Designing an antibody Fv against a Streptococcus equi protein

An arginine stands amid the acidic side chains of a helical surface on the crAss001_48 related protein from Streptococcus equi, the target here. Nothing has been tested at the bench: all structures and binding effects are a model's predictions.

Target (possibly one domain of the protein): MMFKKRIKDGKNHAIITGGAGYKTEDNKMKPHQKRFVEEYRQLTQRLSKLDKMLKKYAQGTLGFEPDCPIRLLQEQRRVMSEYVDILEARAKFEGVDLE

Starting antibody: VH: EVKLHQSGAELVNPGASVKISCKAPGYNVTKDLMEWVKQRPGHGLEWIGEINLNTGDTNYNEKFKDKATFTADTSSNTAYMQLSSLTSDDSAVYYCAKDRIKYWGQGTTVTVSS VL: DIELTQSPSSMYASLGERVTITCKASQDANYIRNWFQQKPGKSPKTLIYHTAVLMDGVPSRFSGSGSGQDYSLIISSLEFEDMGIYYCLQGHGRTYTFGGGTKLELK

The two are predicted to dock like this:
Amino acid sequence: MMFKKRIKDGKNHAIITGGAGYKTEDNKMKPHQKRFVEEYRQLTQRLSKLDKMLKKYAQGTLGFEPDCPIRLLQEQRRVMSEYVDILEARAKFEGVDLE
Amino acid sequence: EVKLHQSGAELVNPGASVKISCKAPGYNVTKDLMEWVKQRPGHGLEWIGEINLNTGDTNYNEKFKDKATFTADTSSNTAYMQLSSLTSDDSAVYYCAKDRIKYWGQGTTVTVSS
Amino acid sequence: DIELTQSPSSMYASLGERVTITCKASQDANYIRNWFQQKPGKSPKTLIYHTAVLMDGVPSRFSGSGSGQDYSLIISSLEFEDMGIYYCLQGHGRTYTFGGGTKLELK
Repeated sequence: MMFKKRIKDGKNHAIITGGAGYKTEDNKMKPHQKRFVEEYRQLTQRLSKLDKMLKKYAQGTLGFEPDCPIRLLQEQRRVMSEYVDILEARAKFEGVDLE
Repeated sequence: EVKLHQSGAELVNPGASVKISCKAPGYNVTKDLMEWVKQRPGHGLEWIGEINLNTGDTNYNEKFKDKATFTADTSSNTAYMQLSSLTSDDSAVYYCAKDRIKYWGQGTTVTVSS
Repeated sequence: DIELTQSPSSMYASLGERVTITCKASQDANYIRNWFQQKPGKSPKTLIYHTAVLMDGVPSRFSGSGSGQDYSLIISSLEFEDMGIYYCLQGHGRTYTFGGGTKLELK
């Protein structure tokens, strides 16, 4: 899933006809906000991959045996999911659009 | 955002089993846990446990491990909870919930007759 | 396990009154996961998560605050539709624990 980045000051969906405020807001995030959105994107992508692997393991269709106990990977998935939840809450407090 | 639909009310005999369903909209791999909650009149809310709708991994409240069994059908995004060996203490409203219990189903009333 | 104690267990309040409902954890909780409202015959409705984040569509008269062991749900100006039972929820590790509830009734 691709997230669109957004800067709190102004908007970046401005049309060619020149709503200048519309052009700047959606494309101009502060550097730390860009890092935050990218962190969230990477985390959700990694979680998705881990969850797919765990699904295949549960179904008996994983083509290899993981190098660590499956229970530990299940715990890693749970911790990563909680981290996603925290980042989403932070985005609400900080006014960052993760979409 | 998340609308959960549970199966209808059940009137059952003591000693029987009942299976409650909860259908969630769409698949979201980052939010694939379904929680189950029990509410008896005047007794508040008790967490029963959870199931991962994608992997089938379960985690039960120790109090309910011999009472409740969770299953899931990933293709229909539906979770199931079976309650076994029903007694009057099992008469309650049962809820499913998602996203760390932010979104609630409409509830399923189970009544264990005398 | 963390125990949650809600206070008061029930209360009466007048329309327009500021209402405060508290949730005390038996140990440092870092945050309250959710606050719920439940009306008779209805399923719970989540109002607030992570101590202070309002769910979409929840009126701004609701707010949450707290840290450590002490958390509050605040209704800045009570409206008739706010009658019901309010619960707090904590999740620690892999389990969830609900407060015992606070019944809010019109004076």

Numbering runs sequentially along each chain. Antibody residues are marked heavy or light; all others belong to the target. Each round modifies, and is compared with, the best design so far.

Round 1. Heavy Asp57 rests on Gln74, while heavy Arg100 pairs with Glu82, hydrogen-bonds to Ser81 and lies against Asp85. Is heavy Asp57→His + Arg100→Ser likely to gain or lose affinity? Result: Likely to lose a great deal. No reliable pose emerges, perhaps because serine cannot replace arginine's reach and charge.

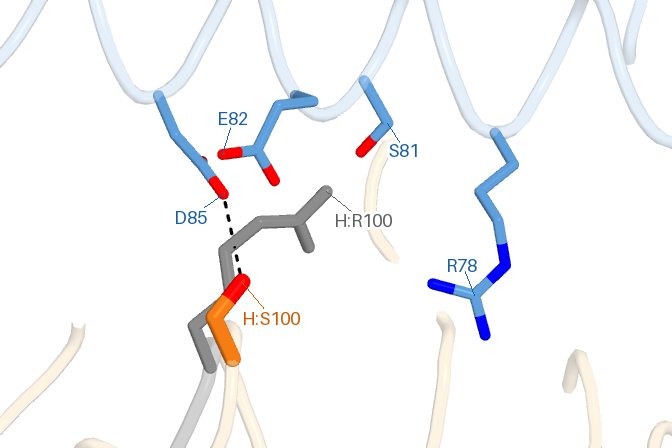
Heavy Arg100→Ser near Ser81, Glu82 and Asp85, with the old side chain gray, the new one orange and target residues blue. The close-ups each come from a single predicted structure, whose polar contacts are dashed; a bond that most other predictions lack is treated as absent in the text.

Round 2. Heavy Leu33 grazes Arg77, and heavy Lys102 forms a salt bridge with Asp85. Any binding penalty from heavy Leu33→Pro + Lys102→Phe? Result: Yes, a large predicted penalty. The model cannot place the antibody with confidence. Phenylalanine cannot pair with Asp85, and proline may distort the loop.

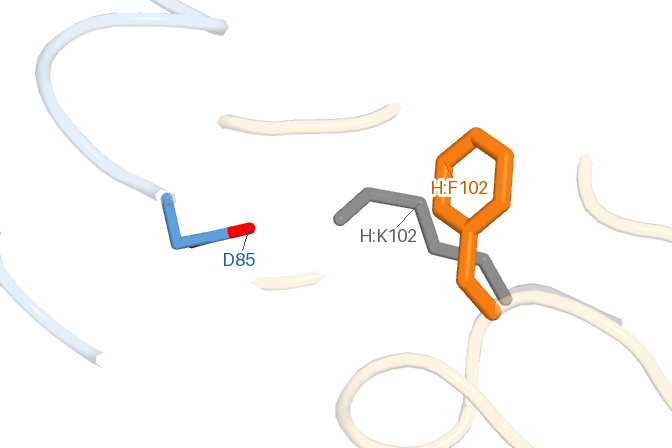
Heavy Lys102→Phe near Asp85, overlaid on the earlier pose.

Round 3. Heavy Val29 sits against Ser48 and Asp51; light His50 hydrogen-bonds to Asp85 and touches Ala89. Is heavy Val29→Leu + light His50→Lys enhancing, neutral or detrimental? Result: Strongly detrimental to predicted affinity. The pose is uncertain, leaving no contacts to explain why.

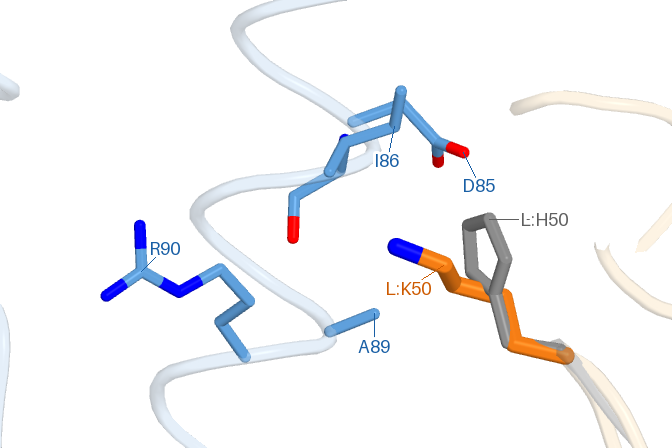
Light His50→Lys near Asp85 and Ala89, overlaid on the earlier pose.

Round 4. Heavy Tyr27 and heavy Val29 contact Asp51, heavy Glu50 pairs with Arg78, and heavy Arg100 with Glu82. Does heavy Tyr27→Met + Val29→Ala + Glu50→Arg + Arg100→Asp sacrifice binding strength? Result: Yes, much predicted strength is sacrificed. No dependable complex forms, plausibly because both charge reversals turn attraction into repulsion.

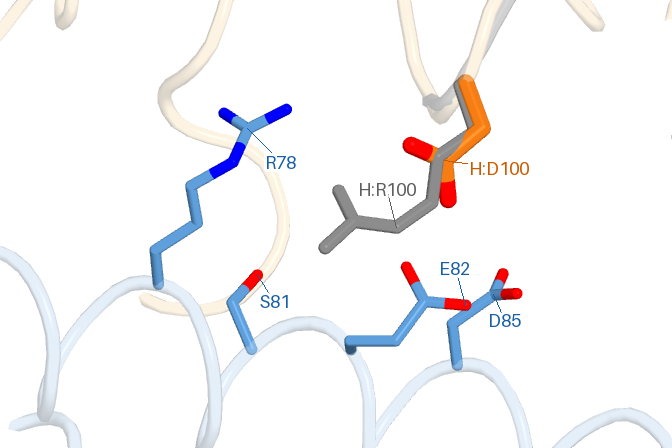
Heavy Arg100→Asp near Glu82 and Asp85, overlaid on the earlier pose.

Round 5. Heavy Arg100 pairs with Glu82, and light Arg33 with Glu82 and Asp85. Would heavy Arg100→Gly + light Arg33→Tyr strengthen the grip? Result: No, the predicted grip weakens sharply. The placement is unreliable, probably because this acidic patch loses positive partners.

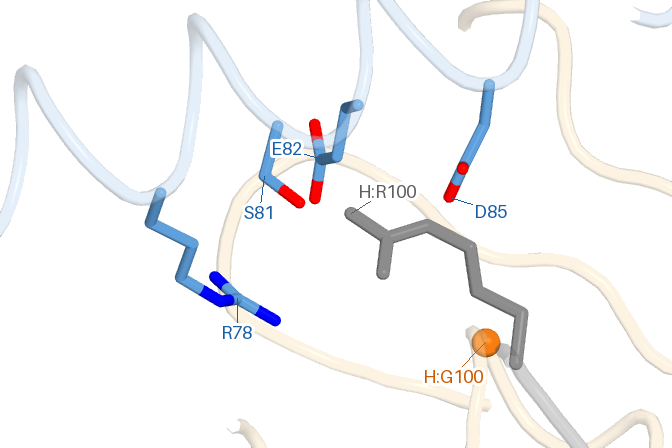
Heavy Arg100→Gly near Glu82 and Asp85.

Round 6. Heavy Thr30 touches Thr44, and heavy Asn52 only brushes Asp51 and Arg77. Is heavy Thr30→Ile + Asn52→Tyr likely to gain or lose affinity? Result: Likely to gain, and both mutations carry forward. Isoleucine covers Thr44, Leu47 and Ser48, while tyrosine lies against Arg77 and Arg78. The added packing may outweigh lost hydrogen bonds, including heavy Tyr27's to Asp51.

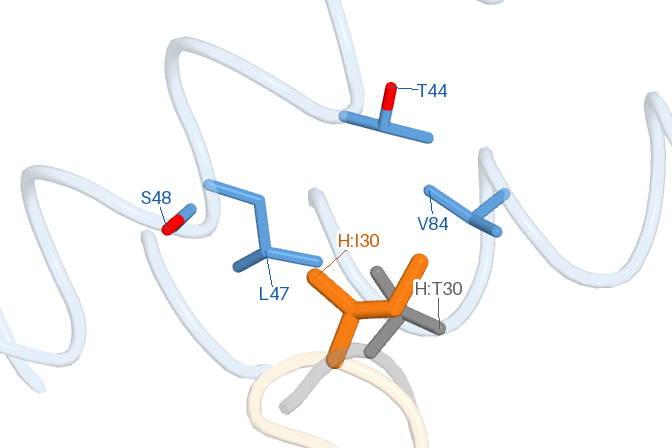
Heavy Thr30→Ile near Thr44, Leu47 and Ser48.

Round 7. Heavy Val29 contacts Ser48, Asp51 and, through its backbone, Arg77; heavy Tyr52 leans on Arg77 and Arg78. Any binding penalty from heavy Val29→Thr + Tyr52→Ser? Result: Yes, a penalty is predicted. Both new residues only skim the target, suggesting that lost packing is the cost.

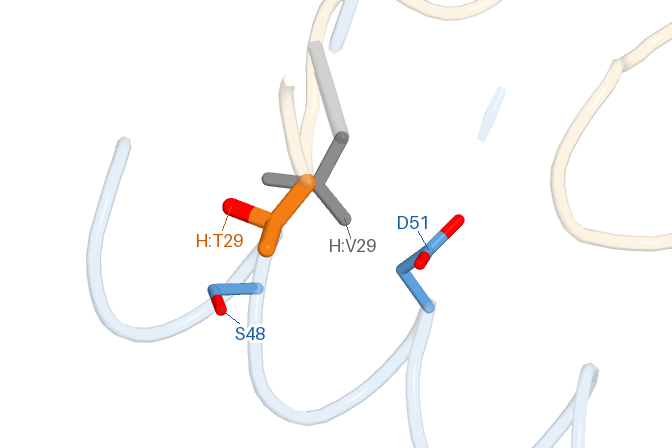
Heavy Val29→Thr near Ser48 and Asp51.

Round 8. Heavy Ile30 covers Thr44, Leu47 and Ser48, and heavy Tyr52 meets Arg77 and Arg78. Is heavy Ile30→Thr + Tyr52→Asp enhancing, neutral or detrimental? Result: Strongly detrimental to modelled affinity. Threonine shifts toward Val84 and Ser81. Aspartate pairs with Arg77, but heavy Asp57 and heavy Thr58 lose their bonds to Arg78. A salt bridge here seems a poor substitute for the ring.

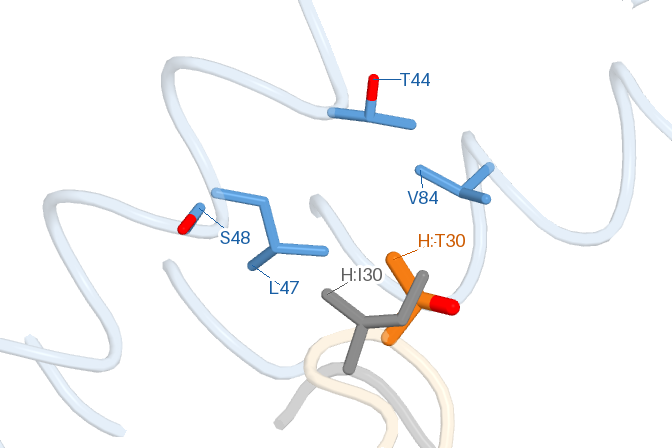
Heavy Ile30→Thr near Thr44, Leu47, Ser48 and Val84.

Round 9. Light Tyr31 hydrogen-bonds to Glu82, light Ala52 touches Phe93, and light Val53 meets Lys92 and Phe93. Does light Tyr31→Gln + Ala52→Met + Val53→Pro sacrifice binding strength? Result: Yes, predicted strength falls. Methionine keeps Phe93, but proline moves to Ala89 and glutamine finds no steady partner. New salt bridges to Asp85 apparently do not compensate.

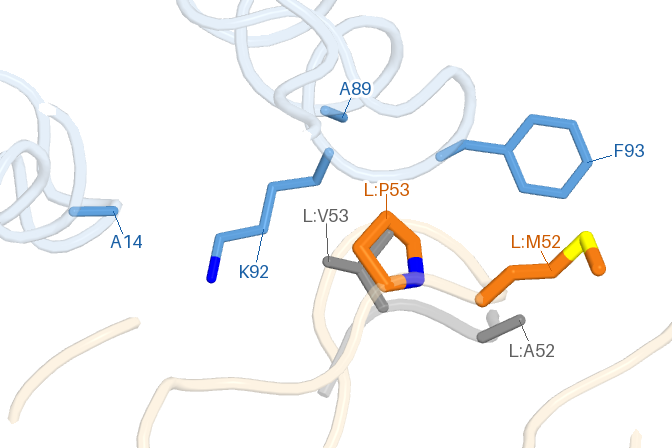
Light Val53→Pro + Ala52→Met near Ala89, Lys92 and Phe93.

Round 10. Heavy Asp32 pairs with Arg77 but sits near the like-charged Asp51; heavy Thr55 rests on Leu54 and Lys55. Would heavy Asp32→Tyr + Thr55→Gly strengthen the grip? Result: No, predicted binding stays roughly level, and the variant is not kept. Tyrosine settles against Asp51, while glycine makes little contact. Relieved repulsion may offset lost packing.

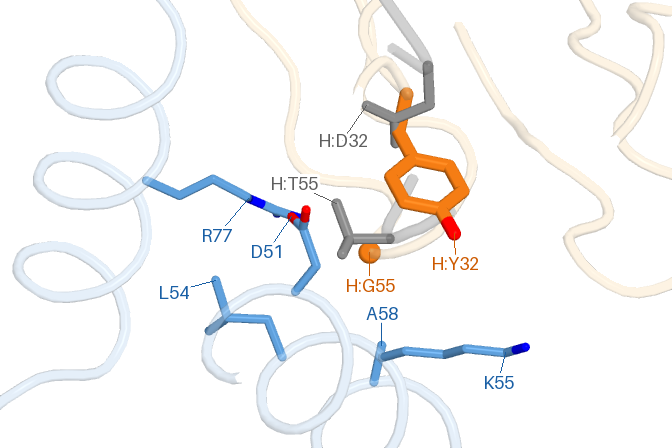
Heavy Thr55→Gly + Asp32→Tyr near Asp51, Leu54, Lys55 and Arg77.

Round 11. Heavy Asn54 grazes Asp51 and Lys55; light Arg94 pairs with Glu75 and lies against Arg78. Is heavy Asn54→Lys + light Arg94→Trp likely to gain or lose affinity? Result: Likely to lose substantially. No trustworthy pose is found. Tryptophan cannot keep the Glu75 salt bridge, which may contribute.

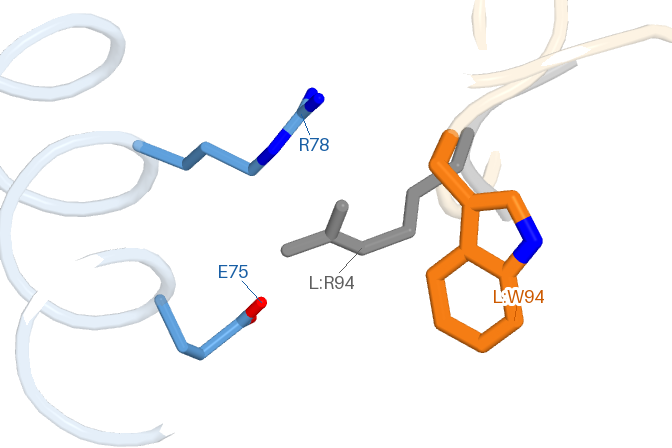
Light Arg94→Trp near Glu75 and Arg78, overlaid on the earlier pose.

Round 12. Heavy Ile30 covers Thr44, Leu47 and Ser48, and heavy Thr55 touches Leu54 and Lys55. Heavy Asp57 meets Gln74 and Arg78, and heavy Lys102 pairs with Asp85. Any binding penalty from heavy Ile30→Thr + Thr55→Asp + Asp57→Gln + Lys102→Arg? Result: None; a bonus is predicted, and all four carry forward. Aspartate pairs with Arg77 and hydrogen-bonds to Gln74, and glutamine bonds to Arg77. Threonine keeps Thr44 and Leu47, and arginine keeps Asp85. The new network around Arg77 may explain the gain, though no mutation is isolated.

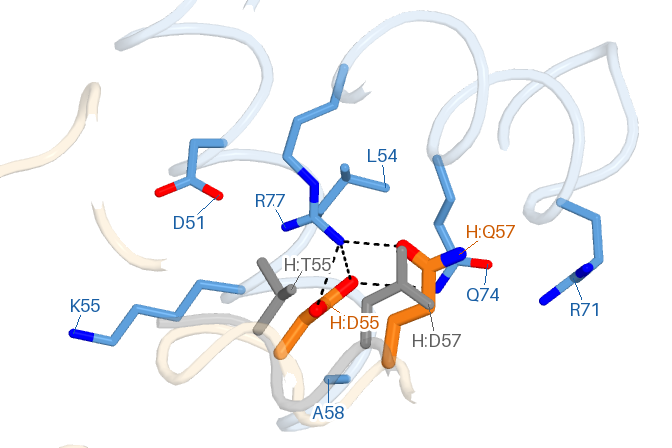
Heavy Thr55→Asp + Asp57→Gln near Leu54, Gln74 and Arg77.

Round 13. Heavy Tyr27 again hydrogen-bonds to Asp51, and heavy Asp55 engages Leu54, Gln74 and Arg77. Is heavy Tyr27→Lys + Asp55→Thr enhancing, neutral or detrimental? Result: Detrimental to predicted affinity. Lysine makes no lasting contact, threonine keeps only Leu54, and heavy Asn54 lets go of Asp51. The lost polar bonds are the likely cause.

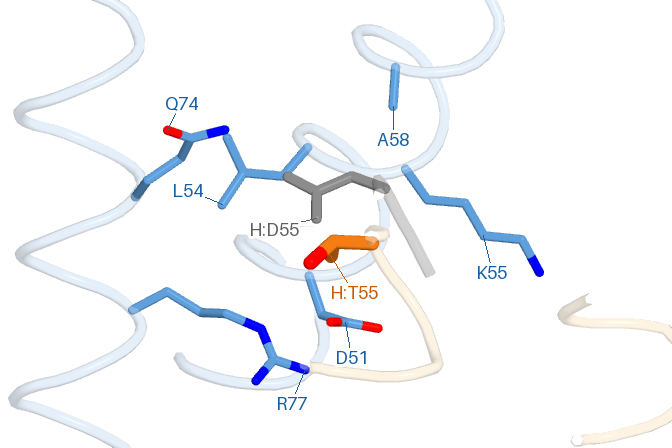
Heavy Asp55→Thr near Leu54, Gln74 and Arg77.

Round 14. Heavy Val29 touches Ser48, heavy Asp32 sits near Asp51 without its former salt bridge, and heavy Asn54 bonds to Asp51 and touches Lys55. Does heavy Val29→Lys + Asp32→Ser + Asn54→Ser sacrifice binding strength? Result: No, predicted strength improves, and all three are kept. Lysine retains Ser48, both serines hydrogen-bond to Asp51, and heavy Ser54 also reaches Arg77. Trading repulsion for a hydrogen bond probably helps.

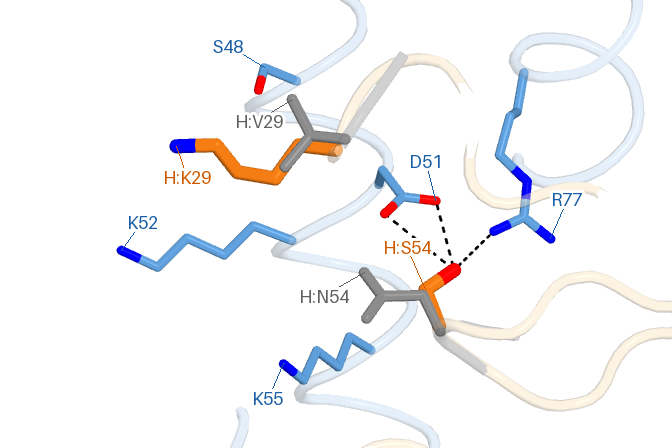
Heavy Asn54→Ser + Val29→Lys near Ser48, Asp51 and Arg77.

Round 15. Heavy Tyr52 and heavy Asp55 engage Arg77, light Thr51 has no steady contact, and light Arg94 pairs with Glu75. Would heavy Tyr52→Asn + heavy Asp55→Tyr + light Thr51→Val + light Arg94→Tyr strengthen the grip? Result: No, the modelled grip is far weaker. Asparagine only brushes Arg77, valine stays out of contact, and the tyrosines offer packing in place of salt bridges. Arg77 also loses heavy Ser54, so its loosened network is a plausible cause.

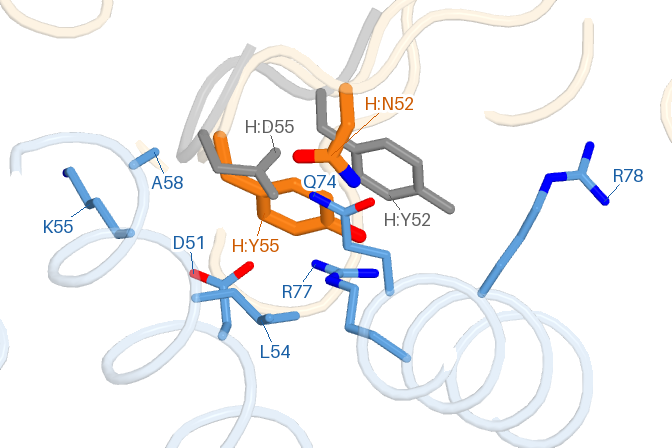
Heavy Asp55→Tyr + Tyr52→Asn near Leu54, Gln74 and Arg77.

Round 16. Heavy Tyr52 leans on Arg77, and heavy Arg100 meets Glu82 and Asp85. Is heavy Tyr52→Asp + Arg100→Thr likely to gain or lose affinity? Result: Likely to lose considerably. The docking becomes uncertain, perhaps because both replacements are too short to preserve the packing.

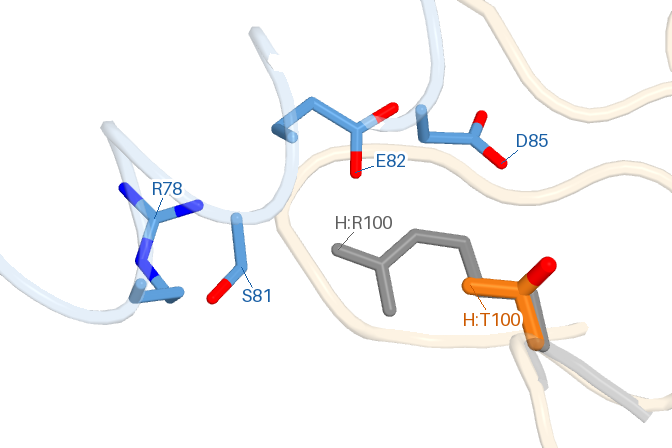
Heavy Arg100→Thr near Glu82 and Asp85, overlaid on the earlier pose.

Round 17. Heavy Ser54 and heavy Gln57 hydrogen-bond to Arg77, heavy Arg100 pairs with Glu82, and light His50 bonds to Asp85. Any binding penalty from heavy Ser54→Lys + heavy Gln57→Tyr + heavy Arg100→Tyr + light His50→Met? Result: Yes, a predicted penalty. Lysine rests on Asp51 and Lys55, heavy Tyr57 bonds to Arg71, and methionine touches Ile86 and Ala89. Heavy Tyr100 lies on Glu82 and Asp85, so bulk may partly replace arginine, but the new contacts seem not to repay the lost bonds.

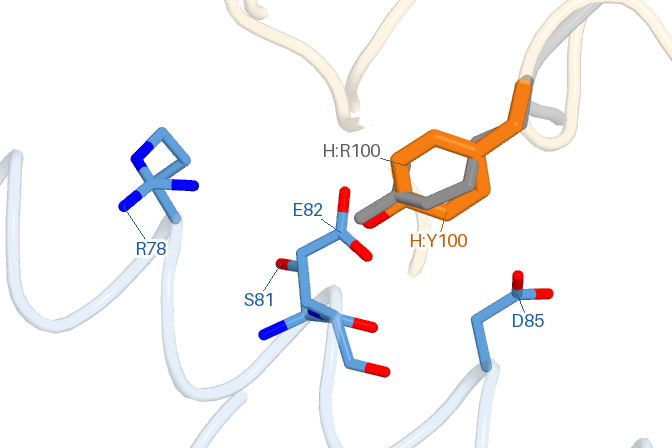
Heavy Arg100→Tyr near Ser81, Glu82 and Asp85.

Round 18. Heavy Asp55 engages Leu54, Gln74 and Arg77, and light Ala52 touches Phe93. Is heavy Asp55→Trp + light Ala52→Phe enhancing, neutral or detrimental? Result: Strongly detrimental to computed affinity. No convincing pose remains. Tryptophan forfeits the salt bridge, and either ring may crowd the interface.

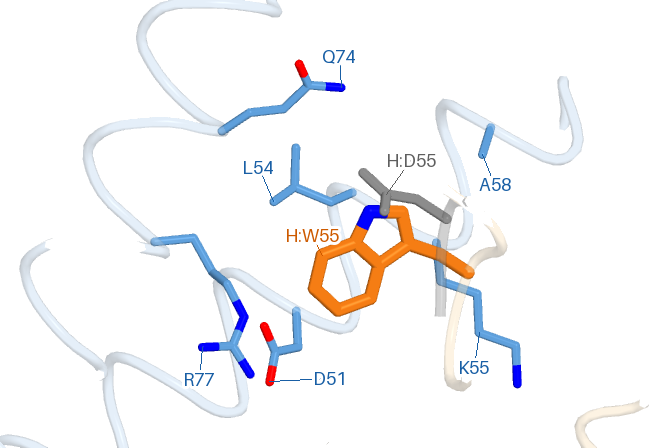
Heavy Asp55→Trp near Leu54, Gln74 and Arg77, overlaid on the earlier pose.

The best design overall comes from round 14, with a confidently modelled interface and far better predicted binding than the start. It carries heavy Val29→Lys + Asp32→Ser + Asn52→Tyr + Asn54→Ser + Thr55→Asp + Asp57→Gln + Lys102→Arg, and an unchanged light chain.

Final antibody: VH: EVKLHQSGAELVNPGASVKISCKAPGYNKTKSLMEWVKQRPGHGLEWIGEIYLSDGQTNYNEKFKDKATFTADTSSNTAYMQLSSLTSDDSAVYYCAKDRIRYWGQGTTVTVSS VL: DIELTQSPSSMYASLGERVTITCKASQDANYIRNWFQQKPGKSPKTLIYHTAVLMDGVPSRFSGSGSGQDYSLIISSLEFEDMGIYYCLQGHGRTYTFGGGTKLELK

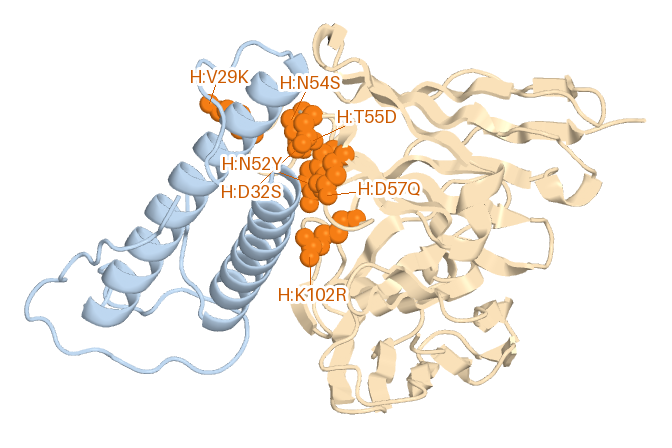
The final complex, with the target pale blue, the antibody pale orange and side chains that differ from the start as orange spheres.

What does this target want? Mutations always came in groups, so each preference is an inference. Around Arg77, the predictions favor an aromatic ring at heavy 52, an acid at heavy 55 and neutral hydrogen-bonding side chains at heavy 54 and 57. Asp51 suits hydroxyl groups at heavy 27, 32 and 54.

Glu82 and Asp85 favor long, positive side chains at heavy 100, heavy 102 and light 33, supported by hydrogen bonds from light Tyr31 and light His50. Light Arg94 serves Glu75, and small nonpolar residues at light 52 and 53 suit Phe93.

The predictions argue against short or acidic residues at heavy 100, shrinking heavy Tyr52, and replacing the salt bridges of heavy Asp55 or light Arg94 with aromatic bulk.